The target was a nucleotidyltransferase substrate-binding protein from Aquificota. Its site was a mostly helical surface on which charged side chains lay among aromatic and aliphatic ones.

Target sequence: MEKFARSFERFKKAYRKFEEVVNNPFLPDIFKDEFLIEITTKRFEYTYEALWKTIKEFLRLRGLECNSPKSCFKEAFKEGLITTEYEEVIFDMIVLRNNLVHVYDEEMAKEIYSKIEQDKFLKAFKTIINKIEEIIQNGV

The starting minibinder had 64 residues, forming two helices joined by an acidic loop: QEEEEYAKKMLSEAQEEVEEYEEEPDDDDDDEFDEMEKPFFKDLIYILEEALMQLEKKKSFKFQ

Computed backbone of the complex, before any changes:
């Protein structure tokens, strides 16, 4: 219970910080492209990690176990925590997160950056947050 | 000026995030999760420090 609550608060904070970086139109004026790309990708990485760890702790409250992003997302779909309309977005997150481990040049980093700032990822994070809050309100 | 202050704000927030993990020990023995999070924030702090240093260097650099 306490692990889940702590994890969920971290995930919500991670989402807010990521959303601020993606939606602030003045950041390109503040930071050189290199730094903006790195800041944004770090916030995405952390938000992604916080998401699947929160799902892990949520599932644990229901007696379910998962120990990887893919397995946790799979169980989340089965449990209805994430609806199937987000399957493609979740798959894209997994692919993009893996690509960030293997970034080899500036052009690849810029390509990944342009993808992770798309609104569909922010919407997916927010939708999952709202679903979890709904479940908590209704009787976790 | 405003740019520099905003970047300093982001750095301060990242430093606070690291302190939050240290100040609230994850007493639940979830060491694997903490090990992943701390490197992310340390990397973010390093990036922001480099960016601030370049903003300060650019500000003081002059062509005569």

Every structure and every effect on binding described here was computed, not measured. The starting design had no reliable placement on the target.

In trial 1, after E to L at position 17 and E to D at position 50 of the binder, predicted affinity was lower. Neither this variant, changed in both helices, nor the start could be placed reliably, so contacts offered no explanation.

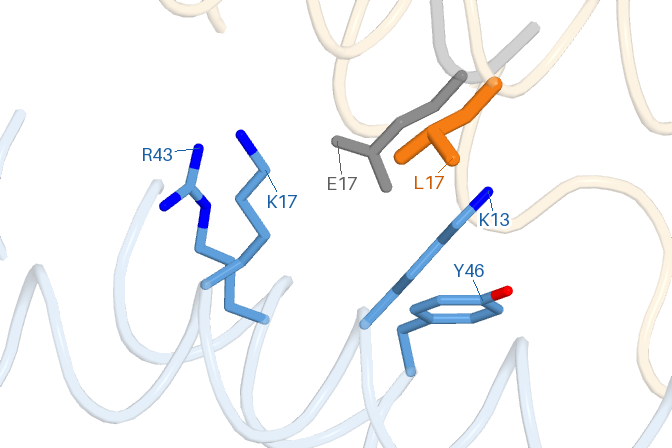
E to L at position 17, with the old side chain gray, the new one orange, and target K13, K17, R43 and Y46 blue. Each close-up shows one of several predicted models, with close polar atoms joined by dashes; the text goes by what most predictions agree on, which may be fewer bonds.

Given D to P at position 26, L to I at 44, Q to T at 54 and L to M at 55, the variant in trial 2 was expected to bind about as well as the start. Its placement remained uncertain, and these changes to the loop and second helix were dropped.

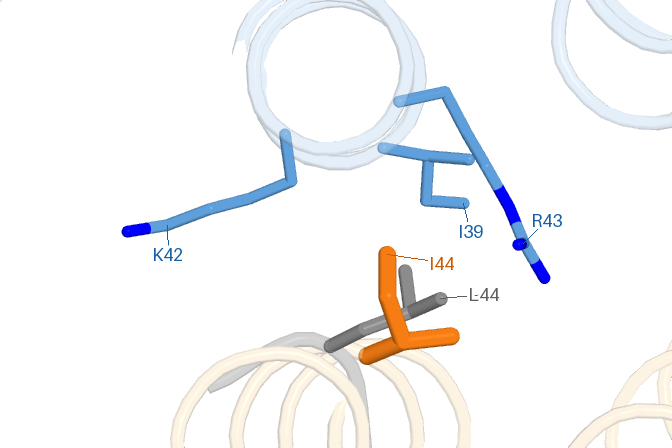
L to I at position 44, with target I39, K42 and R43.

In trial 3, F to I at position 40 was likely an improvement. The binder now had a definite placement, with I40 in its second helix resting against target K42, E45 and Y46. The smaller, branched side chain probably fitted where the ring had not. The change was kept.

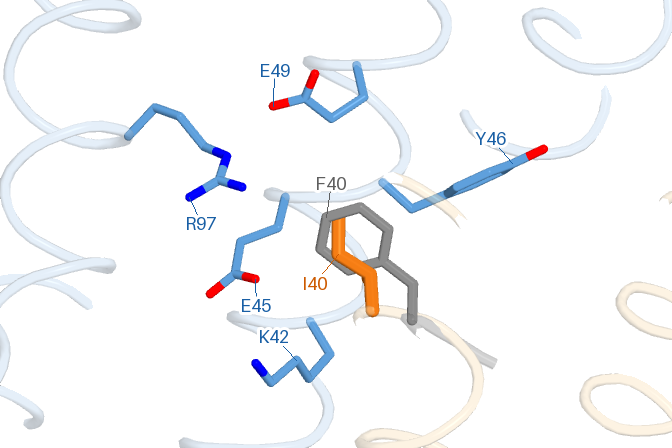
F to I at position 40, with target K42, E45 and Y46.

Carrying E to L at position 13 and E to Q at 50, the modelled complex in trial 4 appeared far less stable than with the best design so far. Binder E13, in the first helix, had formed a salt bridge with target K17, and E50 had rested on target F35. The variant lost its defined placement, plausibly because leucine could not pair with the lysine.

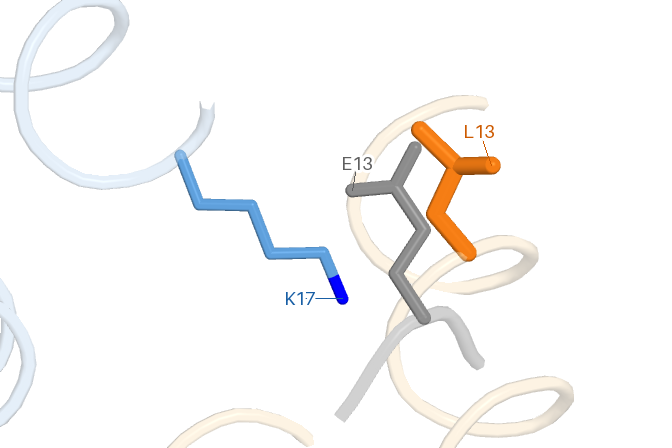
E to L at position 13, with target K17.

Introducing M to L at position 10 and M to S at 36 in trial 5 was predicted to lower binding. Binder L10 still met target F31, and S36 hydrogen-bonded to target E49 and K53, whereas methionine had only grazed the surface. However, binder L48 lost contact with target F31, which may have outweighed the new bonds.

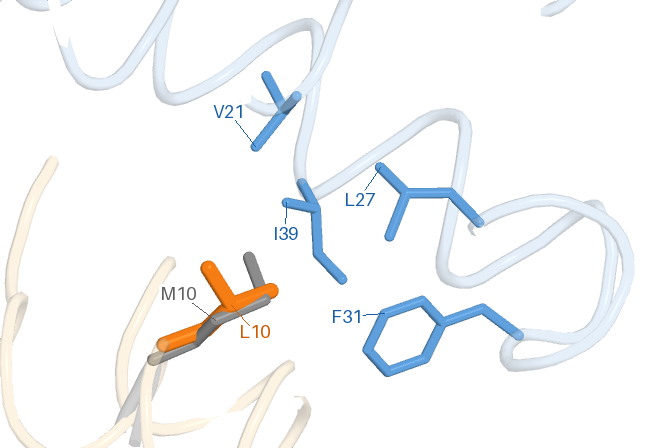
M to L at position 10, with target V21, L27, F31 and I39.

In trial 6, calculations indicated that Y to M at position 21 was roughly neutral toward complex formation. This first-helix side chain switched from target R10 to Y46, while binder E37 gained a salt bridge to that arginine. The exchange apparently balanced out and was not kept.

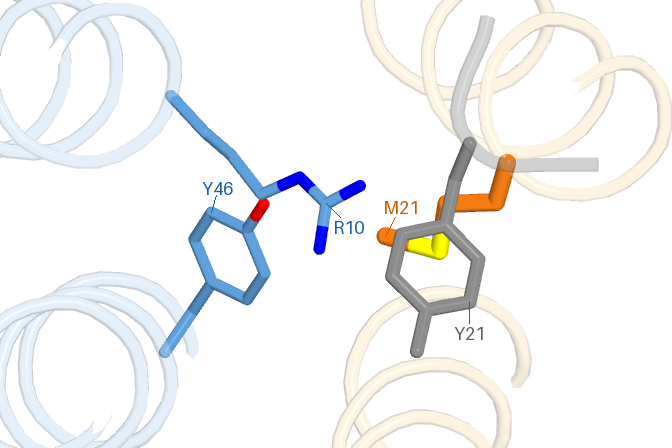
Y to M at position 21, with target R10 and Y46.

After K to H at position 9, E to K at 13 and A to I at 51 in trial 7, predicted affinity was far lower, and no reliable placement remained. Binder K13 would have faced a like charge in target K17, while I51 may have crowded target F31 and F35, where alanine had fitted. The trial could not separate these causes.

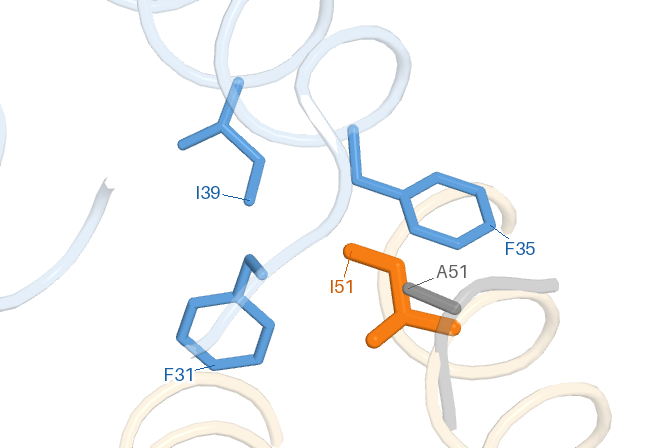
A to I at position 51, with target F31, F35 and I39.

Given Y to I at position 21 and E to D at 24, the variant in trial 8 was expected to surpass the best design so far. Binder I21 only brushed target R10 and Y46. In the loop, the shorter D24 retained salt bridges to target R6 and R10 and added packing against the latter, while binder D26 gained contacts with target K3 and R6. The acidic loop seemed better seated among these basic residues, and both changes were kept.

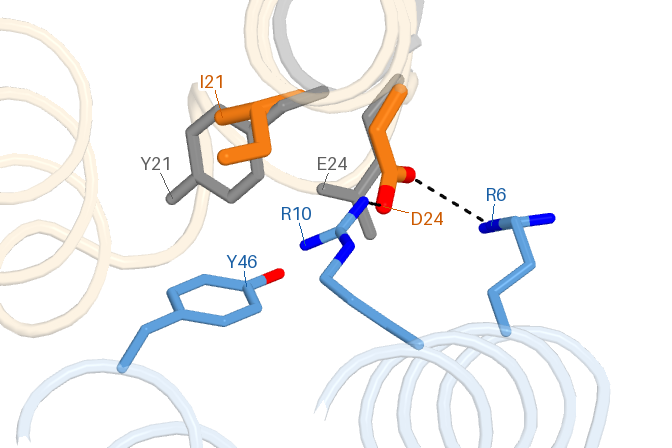
E to D at position 24 and Y to I at 21, with target R6, R10 and Y46.

In trial 9, Y to V at position 6 with E to R at 50 likely made little difference. Binder V6 preserved the contact with target I30, and R50 stayed on target F35 while adding a salt bridge to target E34. The new charge pair brought no net predicted gain, and neither change was kept.

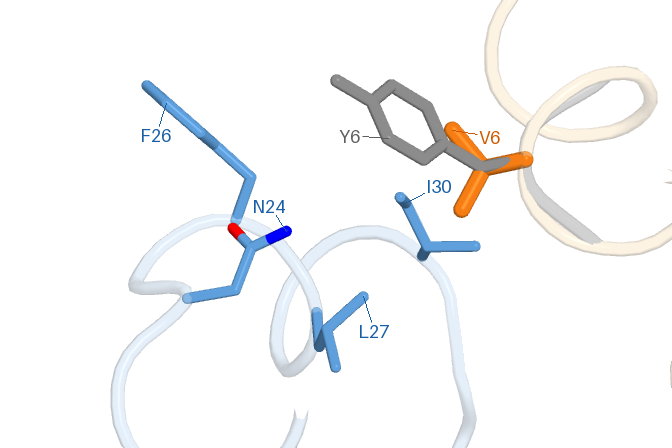
Y to V at position 6, with target N24, L27 and I30.

Carrying E to R at position 23, D to P at 29 and Q to Y at 54, the modelled complex in trial 10 appeared more stable. Binder Y54 traded glutamine's hydrogen bond to target K32 for packing against both K32 and F35, a role suited to a broad ring. Binder R23 and P29 made no lasting contact, although proline may have reshaped the loop, where D26 now paired with target K53. All three changes were carried forward.

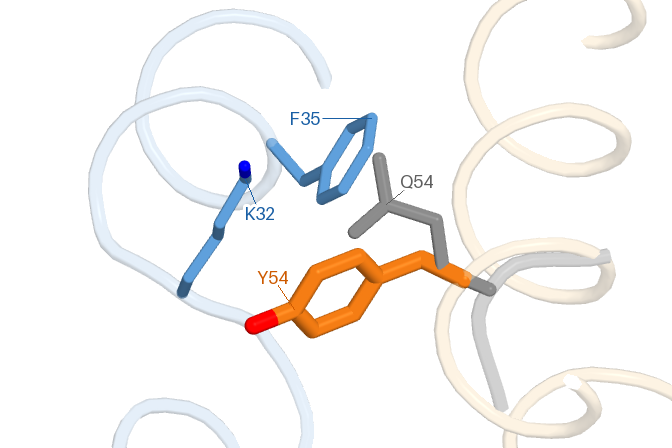
Q to Y at position 54, with target K32 and F35.

Introducing Y to V at position 6, A to T at 14 and F to N at 33 in trial 11 was predicted to weaken binding. Binder V6 lacked the hydrogen bonds that tyrosine now made to target E20 and N24. Binder N33 touched target W52 but gave up the ring's contacts with E49 and K53. A hydrogen bond from binder T14 to target R43 apparently did not compensate.

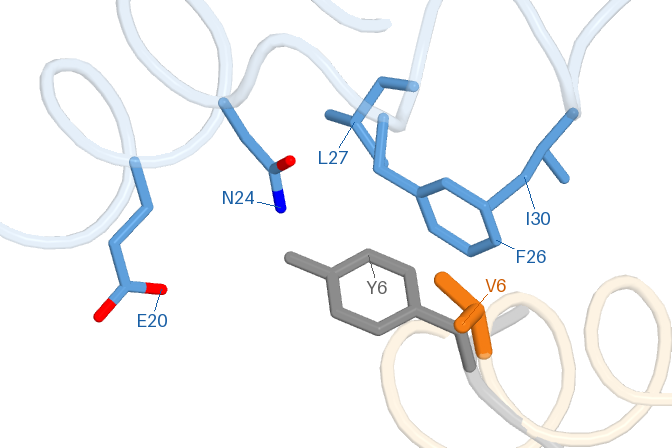
Y to V at position 6, with target E20, N24, L27 and I30.

In trial 12, calculations indicated that E to R at position 20, F to Y at 33 and Y to L at 54 strongly disfavored complex formation. Binder E20 had paired with target K13, whereas arginine put a positive charge near target R10, a probable source of repulsion. Binder Y33 shifted from target E49 toward R10 and A50, and binder L54 lost target K32, so these changes may also have contributed.

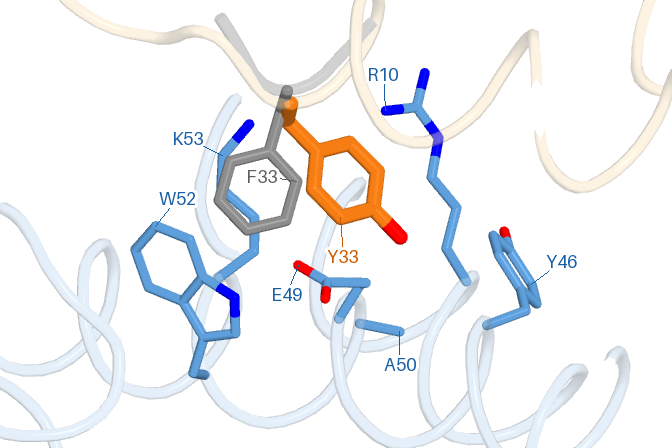
F to Y at position 33, with target R10, E49, A50 and K53.

After E to V at position 3, I to L at 40 and Y to E at 54 in trial 13, computed affinity was lower. Binder V3 still met target I30, and E54 formed a salt bridge with target K32. Binder L40, however, lost target K42, suggesting that branching mattered there, although removing the ring at position 54 could also have been costly.

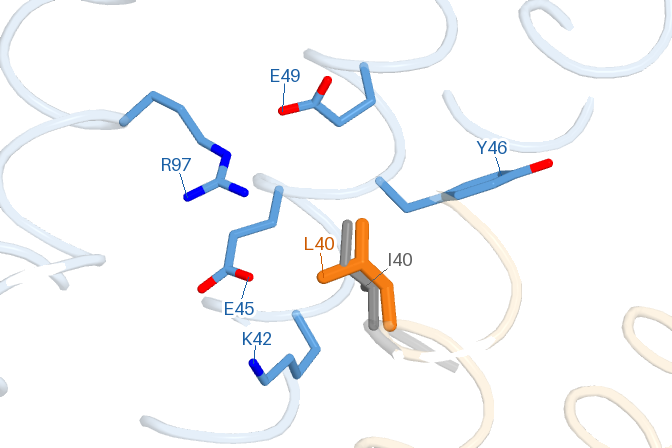
I to L at position 40, with target K42, E45 and Y46.

Given E to M at position 13, D to R at 28, F to L at 33 and L to A at 55, the variant in trial 14 was expected to fall far short of the best design so far. It could not be placed with confidence. The changes removed the binder acids that had paired with target K17 (E13) and with target K3 and R60 (D28), again suggesting a need for complementary charge.

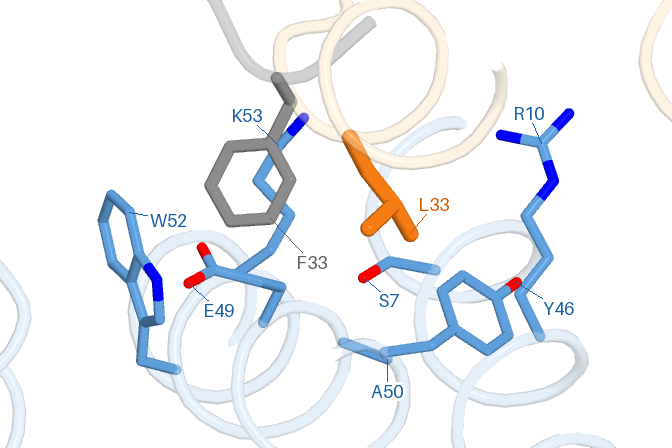
F to L at position 33, with target E49, W52 and K53.

In trial 15, the combination of E to P at position 2, E to M at 37, D to Q at 43 and I to T at 47 was likely an improvement. Binder M37 kept target Y46 and added E49, a neighbor probably easier to approach without a negative charge. Binder Q43 touched target K42 without the former salt bridge, T47 kept target F35 and E38 but lost I39, and binder P2 made no steady contact. All four were kept, though none could be credited alone.

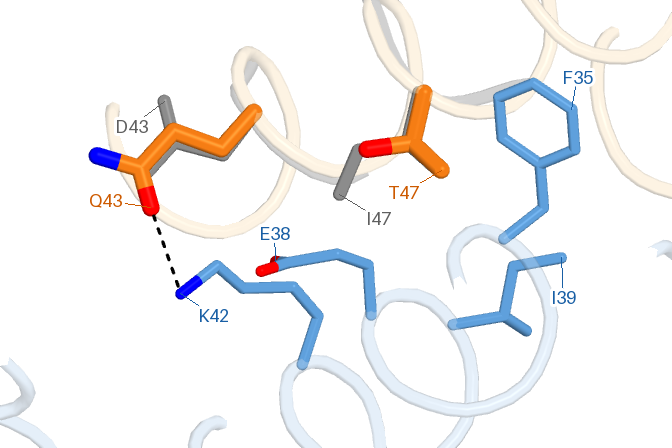
I to T at position 47 and D to Q at 43, with target F35, E38, I39 and K42.

Carrying E to R at position 3, the modelled complex in trial 16 appeared about as stable as before. Near the start of the first helix, arginine kept the contact with target I30 and added a hydrogen bond to the backbone of target D29. That bond seemed to add little, and the change was dropped.

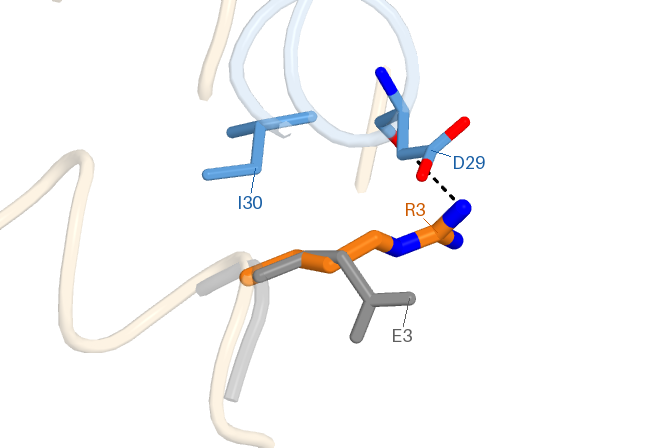
E to R at position 3, with target D29 and I30.

Introducing D to V at position 31 and F to I at 41 in trial 17 was predicted to raise binding. In the binder's loop, D31 had paired with target K53 but lain near the like charge of E57. Valine instead settled against target W52 and N67, plausibly adding nonpolar contact while easing repulsion. Binder I41 met target Y46 as phenylalanine had. Both changes were kept.

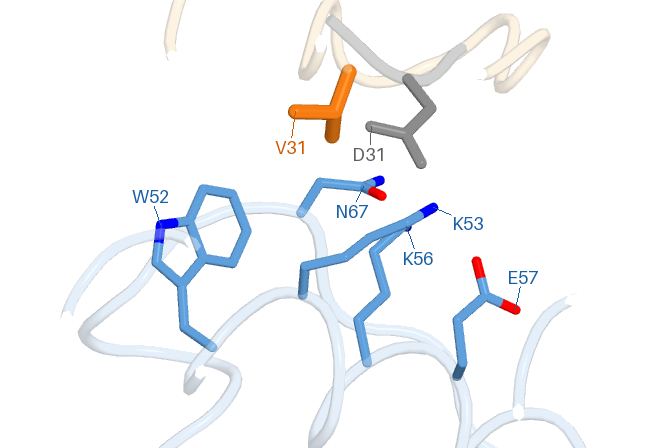
D to V at position 31, with target W52, K53, E57 and N67.

In trial 18, calculations indicated that D to A at position 27, F to N at 33 and E to R at 50 disfavored complex formation. Binder A27 lost the salt bridge to target K3. Binder N33 hydrogen-bonded to the backbone of target E49 but no longer reached K56. These losses apparently outweighed new salt bridges from binder R50 to target E34 and E38.

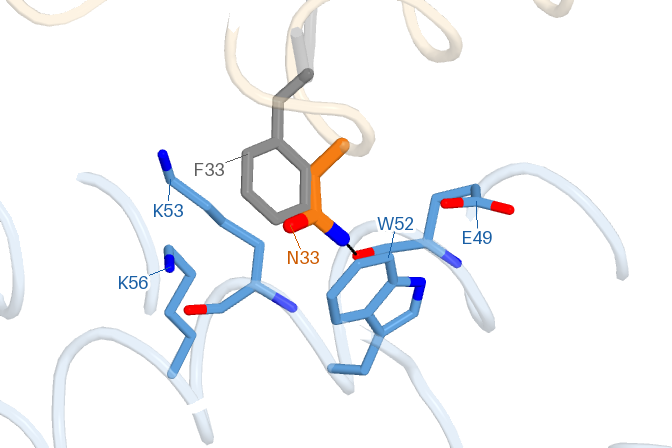
F to N at position 33, with target E49, W52, K53 and K56.

After E to Q at position 17, P to K at 25 and M to I at 37 in trial 19, predicted affinity was lower. Binder Q17 reduced a salt bridge with target R43 to a hydrogen bond, and I37 lost methionine's contact with target A50. Binder K25 made no lasting contact and may have loosened the loop.

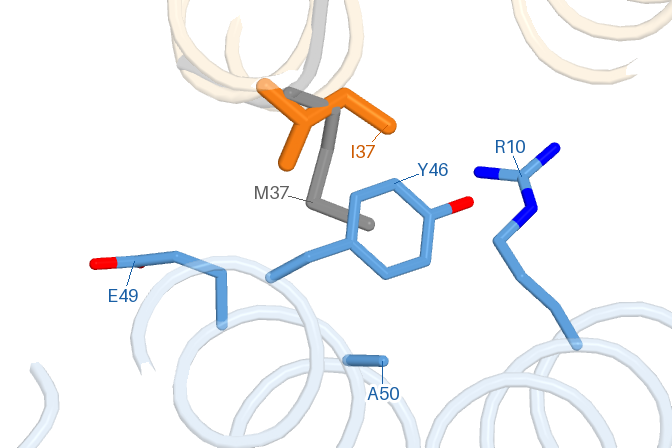
M to I at position 37, with target Y46, E49 and A50.

The best design overall came from trial 17 and also carried the changes of trials 3, 8, 10 and 15. It had a confidently modelled interface and was predicted to bind far better than the start.

Final sequence: QPEEEYAKKMLSEAQEEVEEIERDPDDDPDVEFDEMMKPIIKQLIYTLEEALMYLEKKKSFKFQ

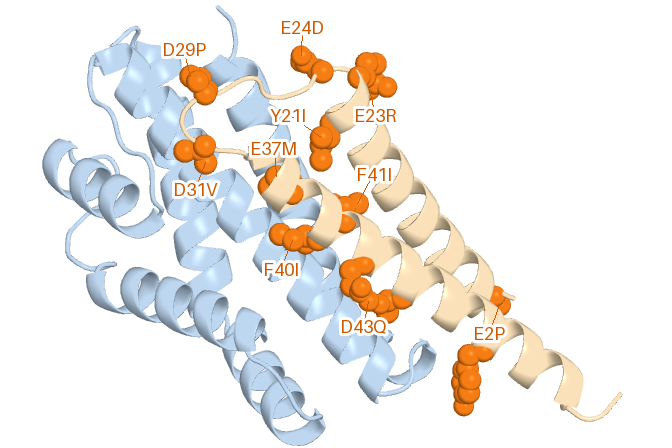
The final complex, with the target pale blue, the binder pale orange, and side chains that differ from the start as orange spheres.

The predictions favored a largely nonpolar face on the binder's second helix. Isoleucine at position 40, against target K42, E45 and Y46, was the only gain isolated by a single change. Nearby, the favored design placed V31 and F33 against target W52, and M37 and I41 against target Y46. Farther along, binder L48, a small A51 and an aromatic Y54 covered the patch around target F31 and F35.

The predictions also favored acids facing the target's basic residues: glutamates at positions 13, 17 and 20 toward target K17, R43 and K13, and loop aspartates at 24, 26, 27 and 28 toward target K3, R6, K53, K56 and R60. They argued against replacing binder E13 or F33 and against positive charge at positions 20 and 28, although these were only tested alongside other changes. Extra polar contacts from positions 3 and 50 brought no net predicted benefit.